The target was a protein from unclassified Ignavibacteria that contains a secretion system C-terminal sorting domain. Its binding site lay along the loops between H11 and N25, together with strand residues that included K34, C36, T67 and K95.Target sequence: MNLTKNTDTNHLVPTEFYLCQNYPNPFNEKTIIKFCVAYKTKVKLEVFNSEGKMIKTLLDEEKEAGTYEVNWNIKNLPKGDYFYQLKAGNFISRKKLTIIK

Starting 90-residue minibinder: DIYLKVKIEKVKKLAEDTYLYFINFTLNGKPYKLTLEVEEKSEGKFMAAERDLKHKGKSVPLNLPAKIKAKDYDEAAKKAAEKIAEILAQ

In silico complex, binder last:
């Protein structure tokens, strides 16, 4: 990637935390969850079923400021609605995802 | 001087309050293809996040979320594309 015109700023870091909607959504086998980290902190990305039970931890580690993607391949999960949550420092965001077939 | 043309090509619903925008823009004669996630957080307040940005088929990722005040999703998407273009023009 080359976004720099006259500077070495082509690795811009986010100034905001953000949890993107997974894509594709709905999905049947694979989805990508993208998120933004504004400063170095512990990051936890978890998936919960519709009853609020945690079924998967996708990420649990310290991350530098930046933008990240997590590829999630599901195995043997019922179709339906689930929630995923990003906790990064004081930032908490939850979004719904839907598994089909 | 910055010469920017923005065209929304396609919009796809991702979730109840979130849309994926496919945008072509031309910045000083250079064409870009932008895929942008736009989420309304509350009335008139949006978060816009770049999902993909390409020039001549090559990815040019910025991956910057931005808070956008706008009257609707289309305006939010256009303002976000303008912000991305400003970064590219620097």
């Amino acid at each position: 990637m080359n976004l720099t015109k006259n500077t070495d700023t082509n690795h811009l870091v986010p100034t905001e935390f953000y949890l993107c909607q997974n894509y594709p959504n709905p999905f049947n086998e694979k989805t990508i969850i993208k998120f933004c980290v504004a400063y170095k902190t512990k990051v936890k990305l978890e998936v919960f079923n519709s009853e609020g039970k945690m079924i998967k931890t996708l990420l649990d580690e310290e991350k530098e400021a930046g933008t990240y993607e997590v590829n999630w391949n599901i195995k043997n999960l019922p179709k339906g609605d689930y929630f995923y949550q990003l906790k990064a420092g004081n930032f908490i965001s939850r979004k719904k995802l839907t598994i089909i077939k | 001087d910055i010469y920017l043309k923005v065209k929304i090509e396609k919009v796809k619903k991702l979730a109840e309050d979130t849309y994926l925008y496919f945008i072509n823009f031309t910045l000083n004669g250079k064409p870009y293809k932008l895929t942008l996630e736009v989420e309304e957080k509350s009335e008139g307040k949006f978060m816009a996040a770049e999902r993909d940005l390409k020039h001549k088929g090559k990815s040019v990722p910025l991956n910057l979320p931005a808070k956008i005040k706008a009257k609707d999703y289309d305006e939010a998407a256009k303002k976000a594309a303008e912000k991305i273009a400003e970064i590219l023009a620097q």

All structures and binding effects described here were computed, not measured. Each variant was built on the best design so far, called the reference, and substitutions always refer to the binder.

## Variant 1

K30P/Q90L left predicted binding essentially unchanged. Binder position 30, in strand 3, had no stable contact as either residue, and the terminal Q90 had only grazed target K5 and N6, so there was probably little to lose. The starting design remained the reference.

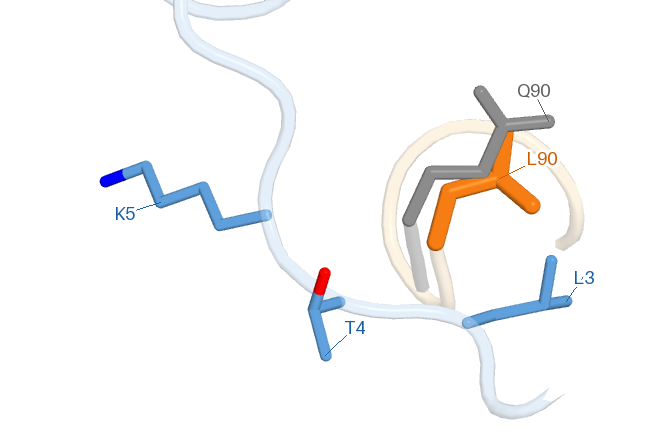
Q90L near target L3, T4 and K5, with the old side chain gray, the new one orange and target residues blue. Each close-up shows one of several predicted models, with close polar atoms joined by dashes; the text follows the consensus of the predictions, so the two can differ.

## Variant 2

L14P/L64K improved predicted binding and became the reference. In its loop, the proline kept leucine's packing on target Q21 and backbone hydrogen bond to N25, but gave up Y23. In strand 5, the lysine lost packing on target L12 and only brushed N10 and T15. The binder shifted, adding packing between its E37 and target Y18. Proline may have stiffened the loop, but the contacts offered no clear explanation.

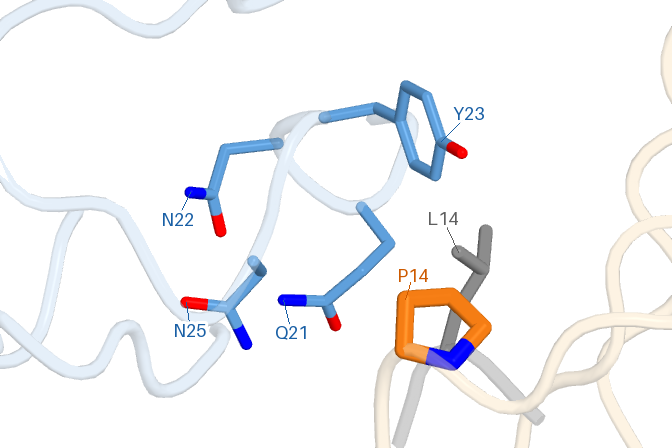
L14P beside target Q21, Y23 and N25.

## Variant 3

E50N/R51M was expected to be a much weaker binder. Both original strand 4 residues had made backbone hydrogen bonds to target K34, and binder R51 also bonded to the backbone of target Q21. Methionine's side chain cannot donate such a bond, a plausible cause, although the variant could not be placed reliably on the target.

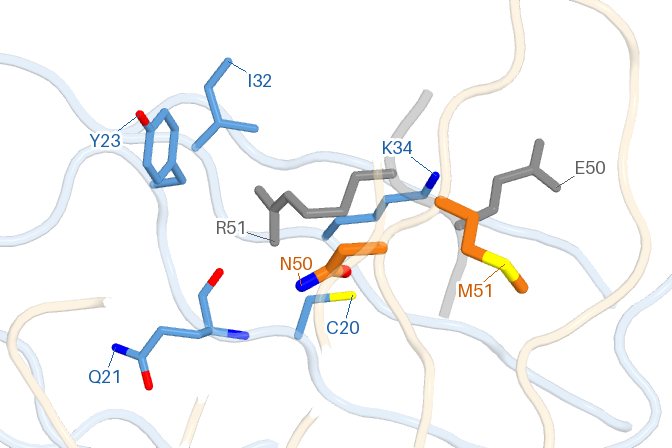
E50N/R51M overlaid on the reference pose, near target C20, Q21 and K34.

## Variant 4

With E37D/K64L, predicted binding was reduced. Binder E37, in strand 3, had hydrogen bonded to target Y18 and the Q21 backbone, packed against Y18, C20 and Q21, and formed a salt bridge with K95. Aspartate, one methylene shorter, only skimmed target C20 and Q21, suggesting that the charge needed glutamate's reach. The restored leucine made no lasting contact.

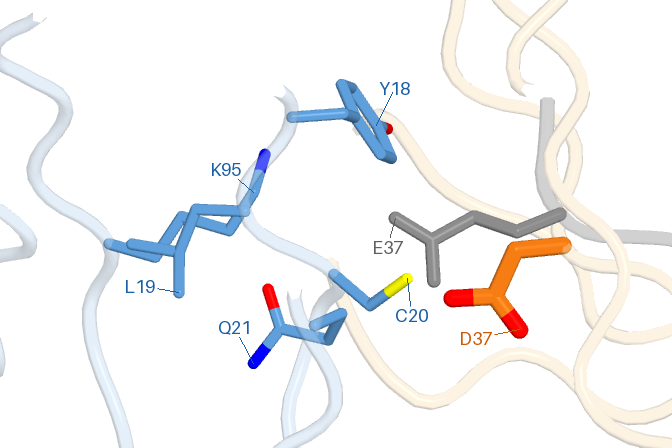
E37D among target Y18, C20, Q21 and K95.

## Variant 5

K30R/E50R sharply reduced predicted binding, and no trustworthy complex emerged. Binder K30 had made no steady contact, while E50 had bonded through its backbone to target K34. Reversing the charge near that lysine may have introduced repulsion.

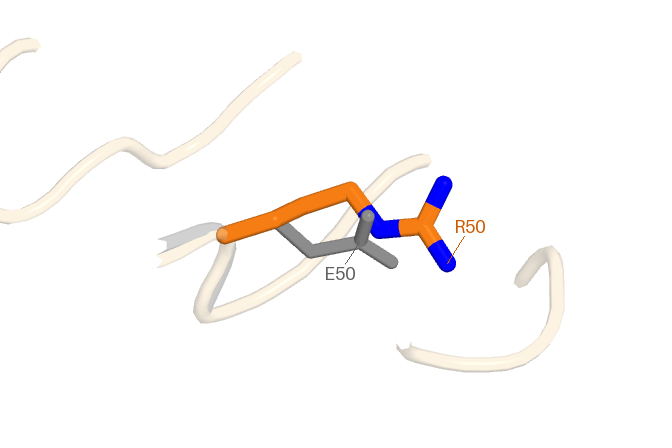
E50R overlaid on the reference pose, with no target residue close enough to draw.

## Variant 6

Predicted binding fell steeply for R51G/N63Y, whose placement was uncertain. Glycine removed the side chain that had reached the target Q21 backbone, and it tends to destabilize strands. Tyrosine added bulk where the binder's loop had rested on target T67. Either could have been responsible.

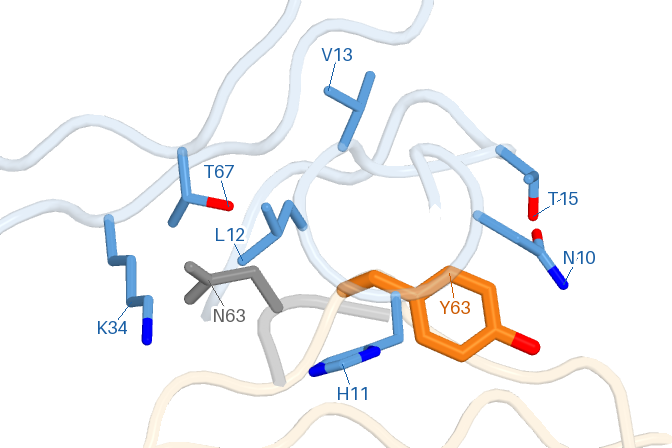
N63Y overlaid on the reference pose, near target H11, L12, V13 and T67.

## Variant 7

L20A/I87L was expected to be a weaker binder. Alanine in strand 2 scarcely reached target Y23, where leucine had packed, and the helix substitution lost contact with target H11. Binder P14, F22 and R51 picked up packing on target Y23, apparently without making up the difference.

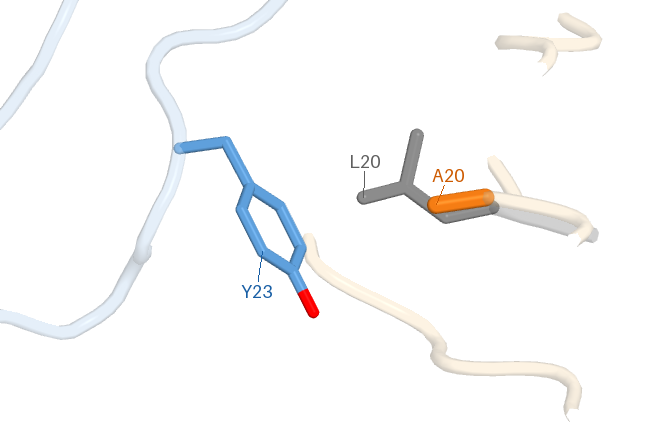
L20A next to target Y23.

## Variant 8

R51L/I87E greatly reduced predicted binding. Leucine kept the backbone bond to target K34 and packed on C20 and Y23, but lost arginine's bond to the Q21 backbone. Glutamate lost isoleucine's packing on target H11. The new hydrophobic contacts seemed a poor exchange, though the two effects could not be separated.

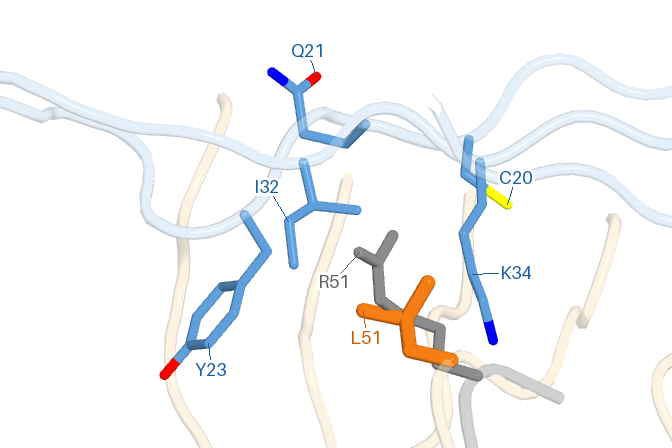
R51L among target C20, Q21, Y23 and K34.

## Variant 9

For K30Q/E50D, predicted binding was about the same, and variant 2 remained the reference. Binder position 30 still had no persistent contact, while aspartate lost the backbone bond to target K34 and touched it only lightly. That bond appeared dispensable, at least with the negative charge preserved.

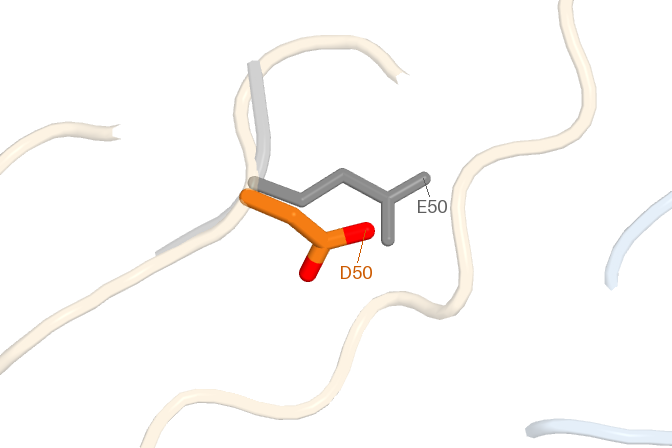
E50D, with no target residue near enough to show.

## Variant 10

E39D/L88Y was expected to bind far more weakly, with no dependable bound arrangement. Binder E39, in strand 3, had hydrogen bonded to target Y18 and paired with K95, and a shorter acid might reach neither. Binder L88 had no regular target contact, but a bulky tyrosine could have disturbed how the helix packed.

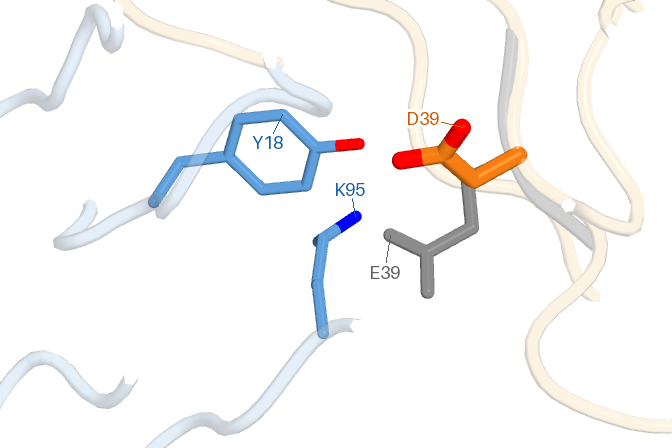
E39D overlaid on the reference pose, beside target Y18 and K95.

## Variant 11

R51Q/P61R brought a large drop in predicted binding. Glutamine still bonded to the target Q21 backbone, but the bond to K34 disappeared. The loop proline had brushed target H11, and its replacement merely grazed N6, T9 and L12. The binder also moved, and its P65 left target E16. Preserving the bond to target Q21 was evidently not enough in this pairing.

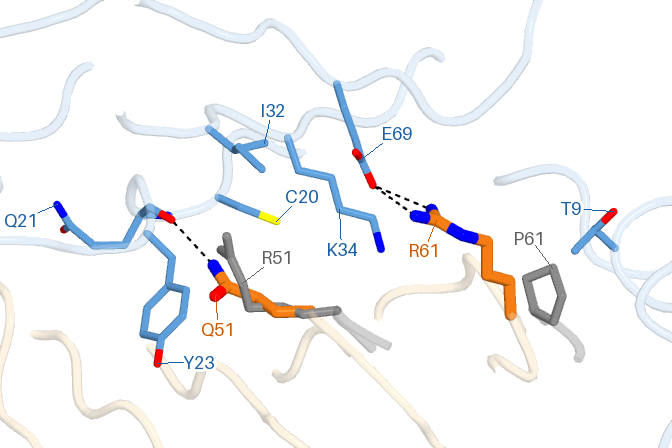
R51Q/P61R with target T9, Q21, Y23 and K34.

## Variant 12

N63S/P65V was expected to be a stronger binder, and both substitutions were carried forward. Where asparagine had simply packed on target T67, serine hydrogen bonded to it, packed on L12 and V13, and made a backbone-to-backbone bond with H11. Valine in strand 5 retained proline's contacts with target E16, Y18 and C36, and binder P61 gained packing on target L12. The small serine may have let the loops approach, while valine suits a strand better than proline does. Neither was tested alone.

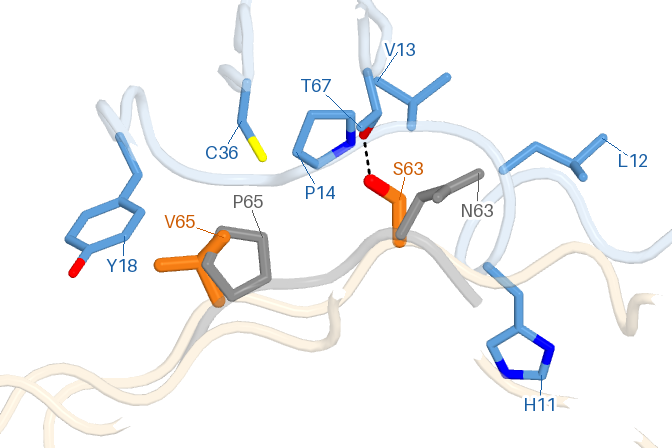
N63S/P65V with target H11, L12, V13, Y18, C36 and T67.

## Variant 13

Predicted binding was much reduced by P14Y/F22W. Tyrosine extended proline's packing on target Q21 to Y23 and N25, and a bond to the N25 backbone replaced the one made by the binder's backbone. However, binder A15 lost target Q21, and tryptophan in strand 2 lost phenylalanine's faint contact with target Y23. With other contacts gained elsewhere, the size of the drop was not readily explained.

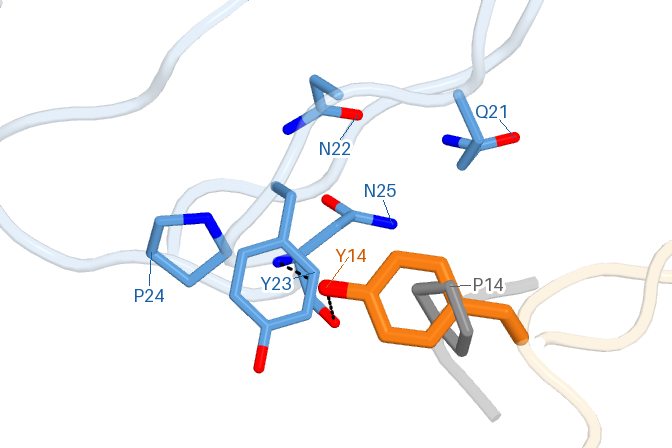
P14Y beside target Q21, Y23 and N25.

## Variant 14

L20N/S63T gave an expected weaker binder. Threonine preserved serine's bonds to target H11 and T67, and binder E50 gained a salt bridge with target K34. Asparagine, however, barely met target Y23. As in variant 7, this pointed toward a need for hydrophobic bulk at binder position 20.

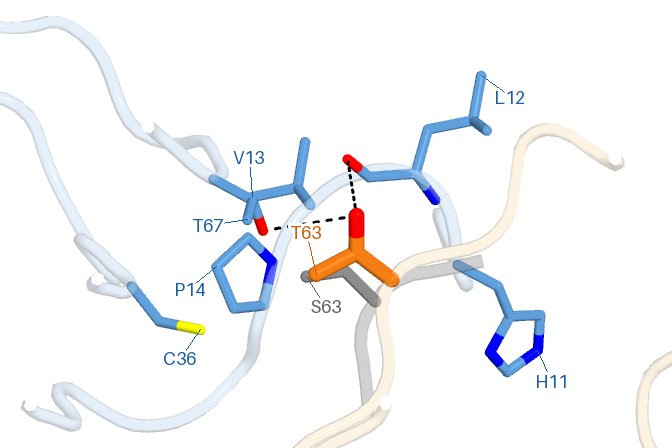
S63T near target H11, L12, P14 and T67.

## Variant 15

K12V/S63K reduced predicted binding severely and left the binding mode unresolved. Binder K12, in strand 1, had only lightly touched target Y23. The likelier problem was a long, charged lysine where serine had nestled against target H11, L12, V13 and T67.

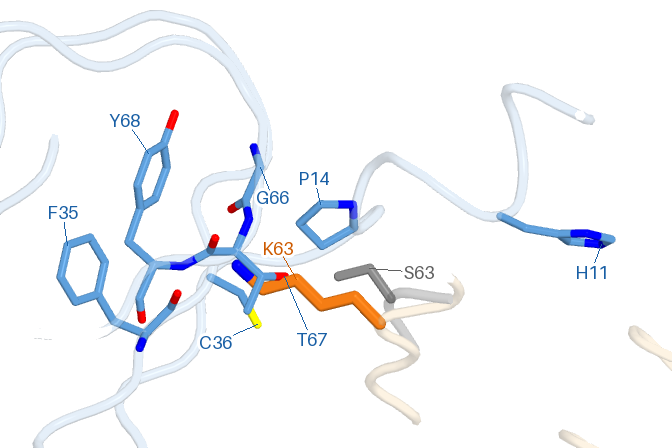
S63K overlaid on the reference pose, near target H11, P14, C36 and T67.

## Variant 16

T18H/P61L was expected to be a far weaker binder, and its modelled placement was unreliable. Binder T18, in strand 2, had grazed target Q21, while P61 had packed on target L12. Crowding by histidine or a loosened loop were possible causes.

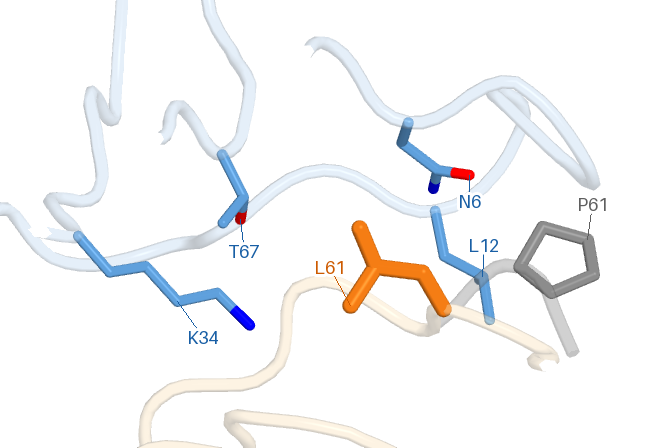
P61L with target N6, L12, K34 and T67.

## Variant 17

With L62F/K64L, predicted binding improved, making this the new reference. The loop phenylalanine packed on target H11, which leucine had hardly reached, while binder position 64 had no stable contact before or after. Binder P61 lost target L12, and S63 lost its bond to target T67. An aromatic ring against histidine may have outweighed those losses, although a contribution from K64L could not be excluded.

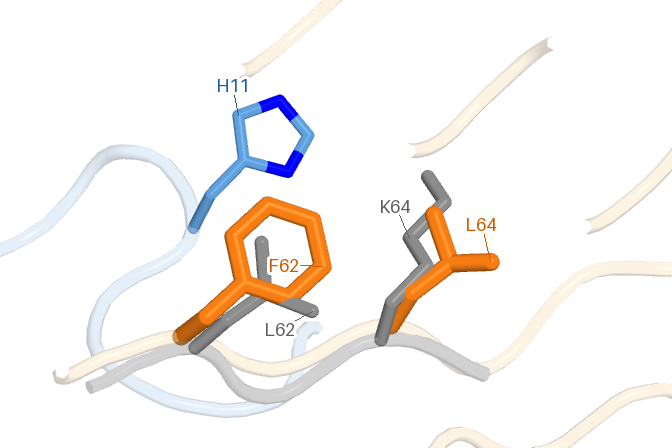
L62F/K64L with target H11.

## The resulting design and its interface

Variant 17 was the best overall and was expected to be a much stronger binder than the start. It carried L14P/L62F/N63S/P65V, with position 64 back at its original leucine.

Final sequence: DIYLKVKIEKVKKPAEDTYLYFINFTLNGKPYKLTLEVEEKSEGKFMAAERDLKHKGKSVPFSLVAKIKAKDYDEAAKKAAEKIAEILAQ

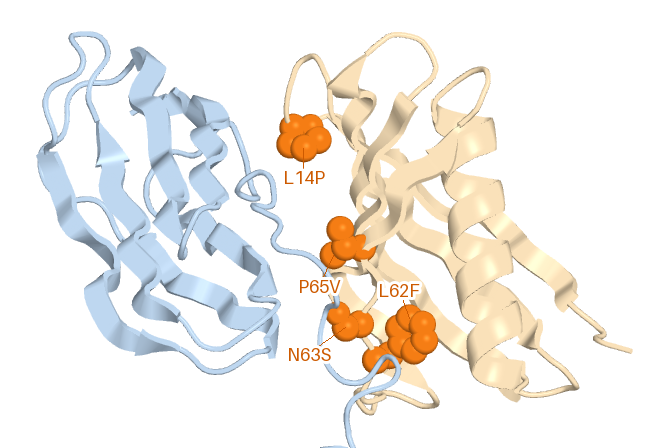
The final complex, with the target pale blue, the binder pale orange and side chains that differ from the start as orange spheres.

Because substitutions came in pairs, preferences at single positions remained inferences. The predictions favored long polar side chains at the center of the binder's interface: E37 and E39 reaching target Y18 and K95, and R51 linking the target Q21 backbone with K34. Around them they favored hydrophobic packing, with binder M47, A49 and V65 on target Y18, binder L20 on target Y23, and binder F62 and I87 on target H11. Compact residues suited the loops, namely binder P14 and A15 against target Q21, and binder S63 against the target H11 backbone.

The predictions argued against shortening the central glutamates, replacing binder R51, placing a positive charge at 50, making 20 small or polar, or putting very large side chains at 14 or 63.